The target is a DUF1643 domain-containing protein from the Terrabacteria group: MLCETLPRLEADEYPGGLWYYEPHTYQPYRYVLGRVGRRPLVCIGINPSTAQPGALDPTLKSVERLANANGFDSWIMFNVYPQRATNPNDMDKTPDRALCDENLRWLQAVLAQTEPTMWAAWGTLIEKRDYLPGLMREMVALTREKNIPWVTFGPRSKKGHPHHPLYLRKDSTPEPFDVEKYLNTCFE

The starting design is a 63-residue minibinder: MSERDRLLFNLYHALYRKARSEEEKRAITRLKEILQENPRASEETIVAAFALLEAAIEAERRR

The predicted pose of the binder on its target:
């Protein structure tokens, strides 16, 4: 049984204003990057690349645009595995459990402190490493306990995986995502 | 991201978070931009430049 308390999600001032950014410095991993608000669109990708406050990559520019266009007051980017790697081939072959546990602690903090809508956005890369579906299931389990809604943007892959944030139409709107059905049909 | 770029951004963010005025924020951002545009600036030069700017900011606050 865990007796430790959740971390507190707190904003700091960086270039461009107030951001959630954990850790507060650029490390080989990243748990949280986002803007402050009560009802965030919380995007779940595979793993982070290079983005940091004041220097968003094209993926996070798309996340920000779609969040604003669809009535969310903020956005937060999360990933199934928190290791920064631009090339998926550089992703760890076996997961660092301490990083995974801390990633889940931060997600719990977001879920406790905000009224989020989850955006499934991991694409087909969810199959890149054997451990990724299990980590995603751990995240889904946290949202299940609080009845947090899930959405997707854009078309599903042939296997039913949700679309990545890039190359979505500018007028895309969120569609309800039955994450439990997805887990039961795409990962038997 | 290169080791140099990582160092540059980390020092930039650390000092930016301590800034108390828009003037200080602008000075810190200018230094980051100058160093970013000069790929020959060594890591030692980057560290020294931010340390000097931090000292200058502290001195100005005492006036």
């Amino acid at each position: 049984m865990l007796c430790e308390t959740l971390p507190r999600l707190e904003a700091d001032e960086y270039p461009g204003g107030l951001w959630y950014y954990e850790p507060h410095t650029y490390q080989p991993y990243r748990y949280v990057l986002g803007r402050v608000g009560r009802r965030p669109l919380v995007c779940i990708g595979i793993n982070p690349s290079t983005a940091q406050p004041g220097a968003l990559d094209p993926t996070l520019k798309s996340v920000e645009r779609l969040a604003n266009a669809n009535g969310f007051d903020s956005w937060i980017m999360f990933n199934v595995y928190p290791q920064r790697a631009t090339n998926p081939n550089d992703m760890d072959k076996t997961p660092d459990r301490a990083l995974c546990d801390e990633n889940l602690r931060w997600l719990q903090a977001v879920l406790a402190q905000t009224e989020p809508t989850m955006w499934a956005a991991w694409g087909t890369l969810i199959e890149k490493r054997d451990y990724l579906p299990g980590l995603m299931r751990e995240m889904v389990a946290l949202t299940r306990e609080k009845n947090i809604p899930w959405v997707t943007f854009g078309p599903r892959s042939k296997k039913g995986h949700p679309h990545h944030p890039l190359y979505l139409r500018k007028d895309s709107t969120p569609e309800p995502f039955d994450v439990e059905k997805y887990l039961n049909t795409c990962f038997e | 991201m290169s080791e140099r770029d990582r160092l540059l951004f980390n020092l930039y963010h650390a000092l930016y978070r301590k800034a108390r005025s828009e003037e200080e924020k602008r000075a810190i951002t200018r230094l980051k931009e100058i160093l970013q545009e000069n790929p020959r600036a060594s890591e030692e030069t980057i560290v020294a430049a931010f340390a000097l700017l931090e000292a200058a900011i502290e001195a100005e606050r005492r006036r």

The site is mostly loop, made up of target residues D12, E13, Y14, P15, H24, T25, Y26, Q52 and P53, with Y21 on a strand. All structures and effects here come from computation, not experiment. Each mutant is built on and compared with the incumbent, the best design so far. At first that is the starting design, which the model cannot place reliably on the target.

Which direction does predicted binding move with R6L+F9H?

Result: Downward. Both changes lie in the binder's first helix. Neither version settles into a dependable position, so contacts cannot explain the drop. The starting design stays.

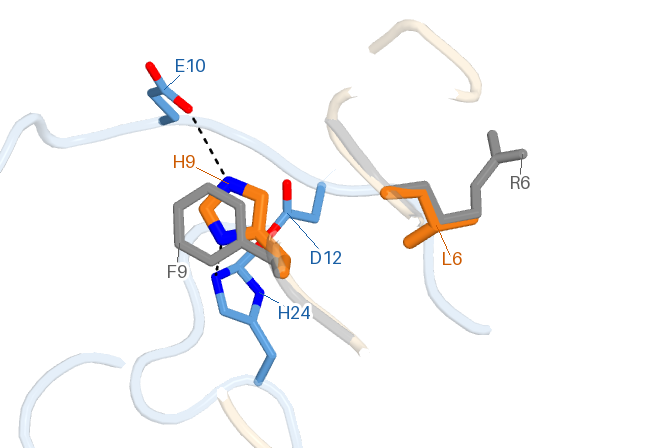
R6L+F9H near target E10, D12 and H24, with the old binder overlaid on the new pose, old side chains gray, new ones orange and target residues blue. These views use one predicted model apiece and draw its polar contacts as dashes; the text goes by what most predictions agree on, which may be fewer bonds.

Is R6T predicted to weaken or strengthen binding?

Result: Strengthen. The binder now takes up a defined position, with its T6 against target Y26. A short, branched side chain may fit beside that ring better than a long, charged arginine. This mutant becomes the incumbent.

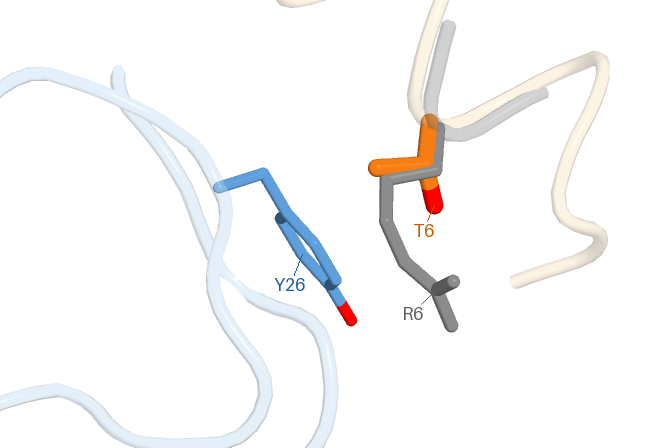
R6T beside target Y26.

Going by the prediction, should F9A+R17A be avoided?

Result: Yes, modelled binding drops sharply. In the incumbent's first helix, F9 rests on target Q52, and R17 lies against target D12, Y14 and H24. With alanine at both positions, the binder has no reliable placement. Lost contact surface is a likely cause, though either change could be responsible. Neither is kept.

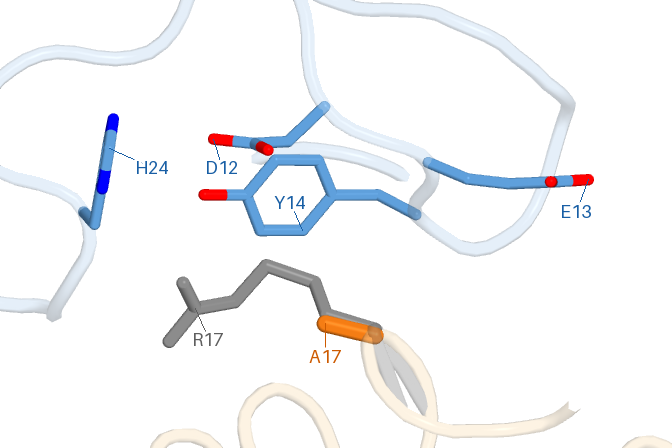
R17A overlaid on the earlier pose, near target D12, E13, Y14 and H24.

After T6Y, how well is the binder expected to bind?

Result: Probably far less well than before. The threonine's contact with target Y26 gives way to an uncertain binding arrangement. Tyrosine may simply be too bulky for this spot, and T6 stays.

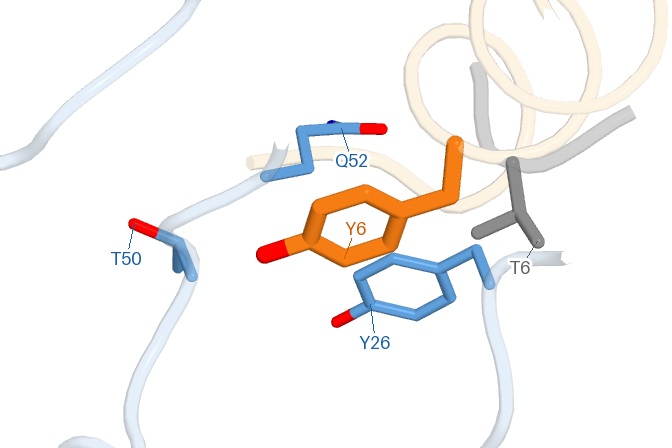
T6Y with target Y26, T50 and Q52.

Which way does T6I+H13F shift computed binding?

Result: Upward. Binder I6 keeps the contact with target Y26. Also in the first helix, H13 sits among target Y14, P15, Q52 and P53 and hydrogen-bonds to the P53 backbone. F13 gives up that bond but keeps those neighbours and reaches target Y21, while binder F9 eases away from Q52. A nonpolar ring plausibly suits these tyrosines and prolines, although the gain belongs to the pair. Both changes carry forward.

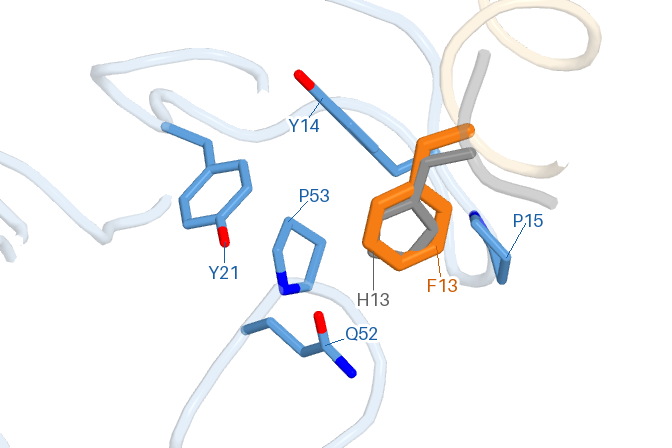
H13F among target Y14, P15, Y21, Q52 and P53.

Does F9I+E43M weaken or strengthen modelled binding?

Result: It strengthens it. Binder F9 only grazes target Q52, and I9 lightly brushes both Q52 and Y26. Position 43, in the third helix, makes no lasting target contact as either residue. These small differences do not explain the gain, but both changes join the incumbent.

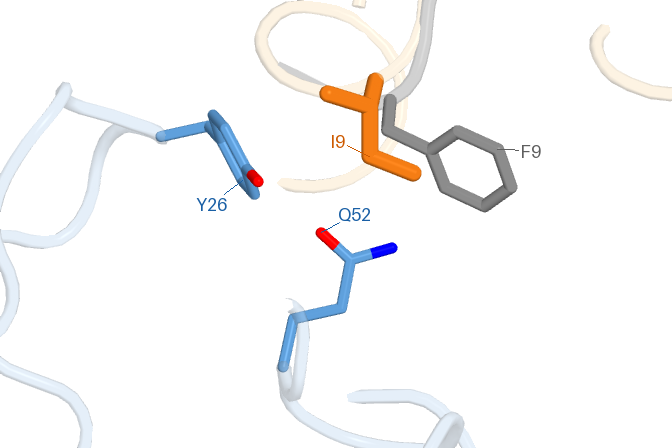
F9I near target Y26 and Q52.

Does the model advise against F13A+Y16F?

Result: Yes, predicted binding falls steeply, and the binder's position becomes unclear. Alanine removes the ring nestled among target Y14, P15, Y21, Q52 and P53. Binder Y16, a helical turn along and resting on target E13, Y14 and P15, loses only its hydroxyl. The missing ring seems the likelier cause, but this pair cannot prove it. The incumbent stands.

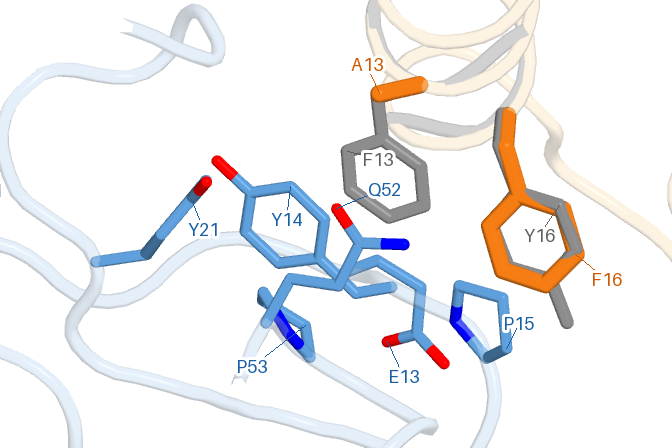
F13A+Y16F overlaid on the earlier pose, with target E13, Y14, P15, Y21, Q52 and P53.

With M1R+I6L, how well is the binder predicted to hold on?

Result: Probably much less well. Binder M1, in the N-terminal loop, and I6 both lean on target Y26, and the mutant finds no dependable placement. Adding a charge or shifting the side-chain branch point could each spoil that nonpolar contact. Both changes are discarded.

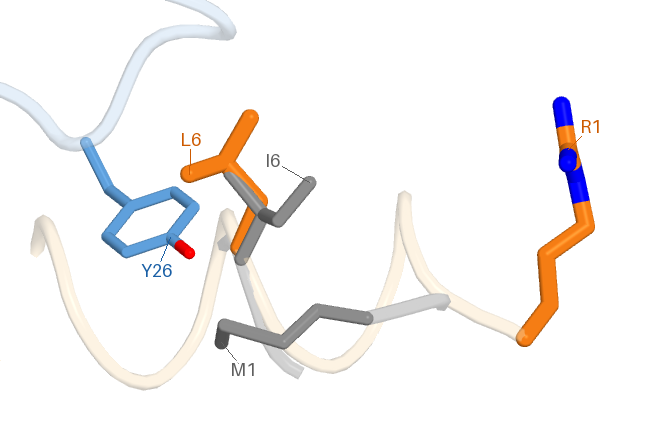
M1R+I6L overlaid on the earlier pose, beside target Y26.

Where does F13I take predicted binding?

Result: Far downward. This change alone leaves the model unable to seat the binder reliably. Isoleucine is hydrophobic too, so the hollow formed by target Y14, P15, Y21, Q52 and P53 seems to need the reach and flat shape of a ring. F13 stays.

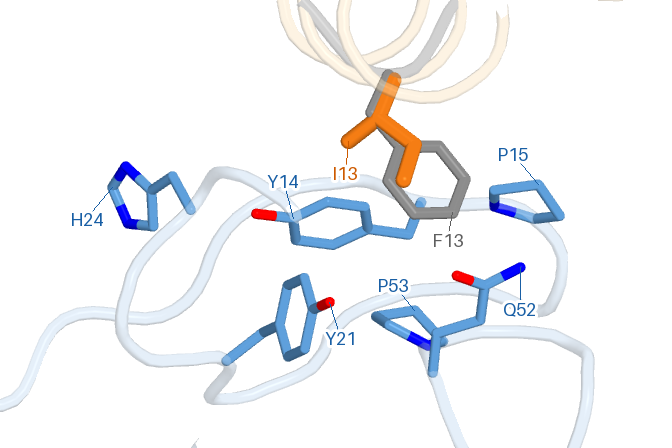
F13I overlaid on the earlier pose, among target Y14, P15, Y21, H24, Q52 and P53.

Is K25R+Q36D expected to weaken or strengthen binding?

Result: Strengthen. Both positions are in the binder's second helix. K25 touches target E13 and forms a salt bridge with it, while R25 keeps the contact and positive charge but shows no bridge in this model. Residue 36 has no consistent target contact before or after. The contacts leave the improvement unexplained, and the pair is adopted.

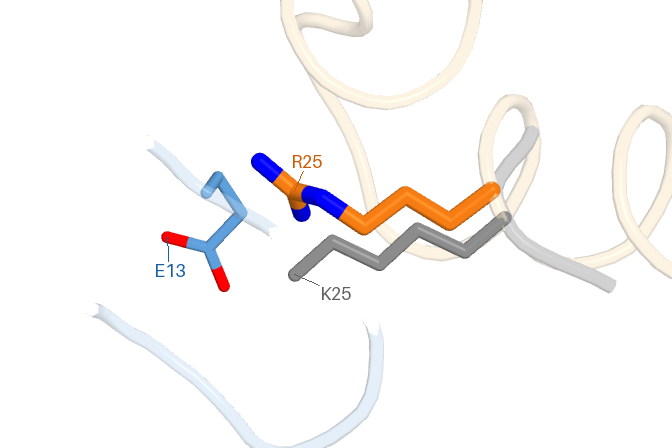
K25R beside target E13.

On the computed evidence, should Y12V+A19S be avoided?

Result: No, it boosts predicted binding. In the first helix, Y12 rests on target P15, which the smaller V12 only skims. In the following loop, S19 makes a faint contact with target E13 that alanine lacks. Meanwhile, binder R17 gains a salt bridge with target D12, a hydrogen bond to H24 and a backbone-to-backbone hydrogen bond with E13. The pair may let the helix settle more favorably, and both changes carry forward.

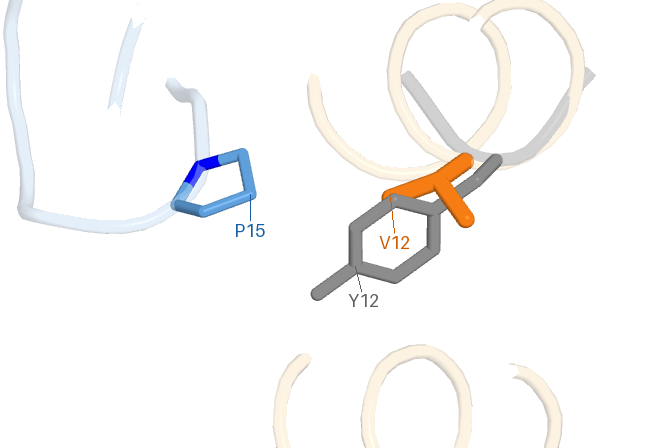
Y12V next to target P15.

After M1A+R17K, how does the binder fare in the model?

Result: It probably binds far less well. Binder A1 hardly reaches target Y26. K17 keeps the hydrogen bond to target H24 but loses arginine's close packing, its D12 salt bridge and its backbone bond with E13. Binder I9 presses closer to target Y26 and Q52, but binder E22 approaches the like-charged target E13. Positive charge alone may be insufficient at 17, though losing methionine could also matter. The incumbent is unchanged.

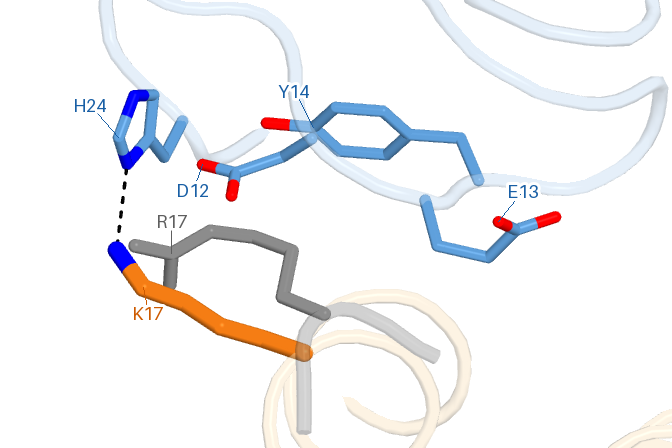
R17K with target D12, E13, Y14 and H24.

In which direction does F13S+R25Y move modelled binding?

Result: Steeply downward, with no trustworthy placement. Small, polar serine replaces the binder's ring at 13. Tyrosine removes the charge at 25, where the incumbent's arginine now forms a salt bridge with target E13. Either loss could hurt, and neither change is kept.

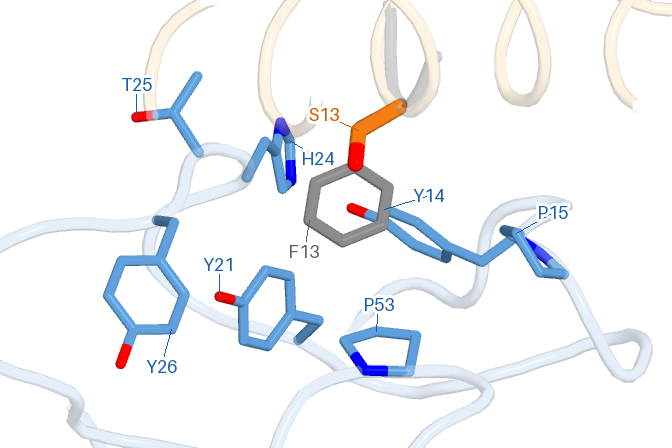
F13S overlaid on the earlier pose, with target Y14, P15, Y21, H24, T25, Y26 and P53.

Does N10D+F13Y weaken or strengthen predicted binding?

Result: It weakens it greatly. In the first helix, N10 lies against target T25 and Y26 and hydrogen-bonds to the Y26 backbone. D10 keeps that bond and the T25 contact but no longer packs against Y26. Y13 retains phenylalanine's contacts and adds hydrogen bonds to target Q52 and the P53 backbone, while binder E22 again nears target E13. Burying a new charge or hydroxyl may cost more than the added bonds repay. The incumbent holds.

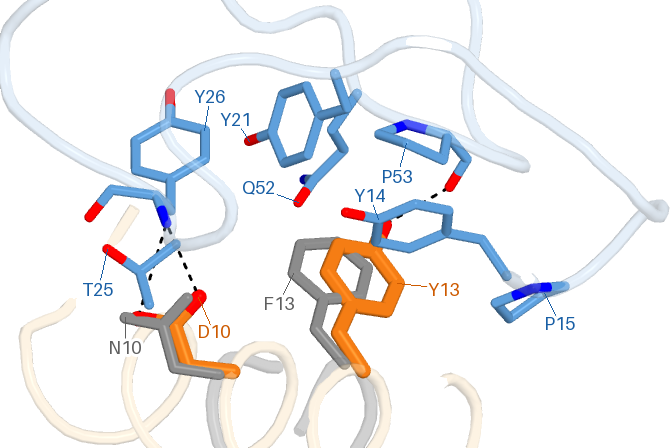
N10D+F13Y with target Y14, P15, Y21, T25, Y26, Q52 and P53.

Do the predictions argue for avoiding Y16L+R17V?

Result: Yes, computed binding drops heavily, and the binder's placement becomes uncertain. Leucine replaces the ring lying on target E13, Y14 and P15. Valine cannot supply arginine's salt bridge to target D12 or a side-chain hydrogen bond to H24. Their separate costs are unknown, and both changes are dropped.

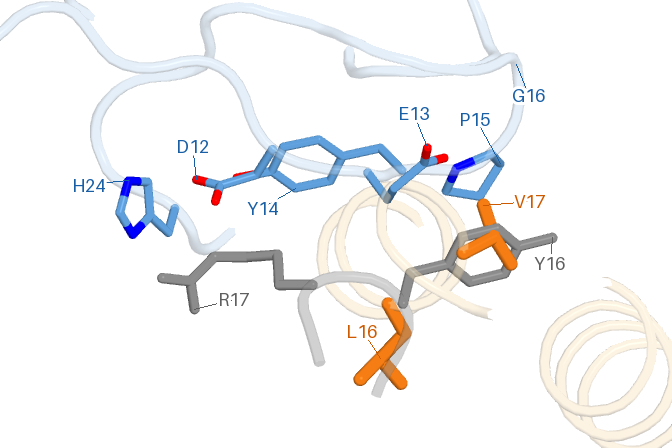
Y16L+R17V overlaid on the earlier pose, with target D12, E13, Y14, P15, G16 and H24.

The best design overall is the incumbent left by Y12V+A19S, carrying R6I+F9I+Y12V+H13F+A19S+K25R+Q36D+E43M. It is predicted to bind far better than the starting design, and its interface is modelled with confidence.

Final sequence: MSERDILLINLVFALYRKSRSEEERRAITRLKEILDENPRASMETIVAAFALLEAAIEAERRR

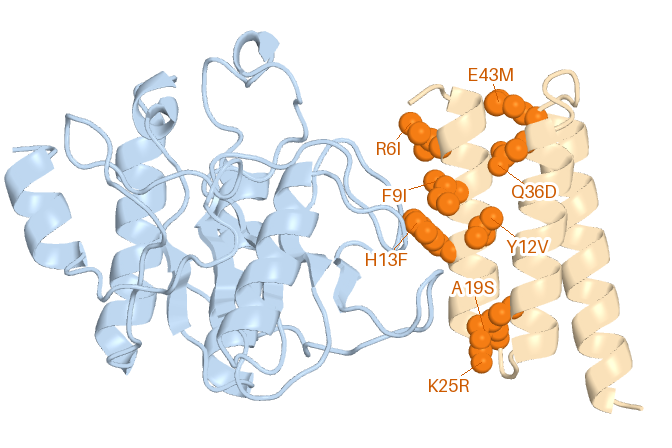
The final complex, with the target pale blue, the binder pale orange and side chains that differ from the start as orange spheres.

For this target, the predictions favor an interface carried mainly by the binder's first helix. Position 13 suits a ring, preferably phenylalanine, among target Y14, P15, Y21, Q52 and P53. Position 6 suits isoleucine or threonine against target Y26, with binder M1 alongside and N10 bonding to the Y26 backbone. Binder Y16 covers target E13, Y14 and P15, while arginines at 17 and 25 pair with the acidic target residues D12 and E13, respectively.

The clearest things to avoid are tyrosine at 6 and isoleucine at 13, each very costly on its own in the model. Replacing binder M1, N10, Y16, R17 or R25 also looks risky, though those changes appear only in pairs. The predictions favor preserving close fit and matched charges over simply adding hydrogen bonds.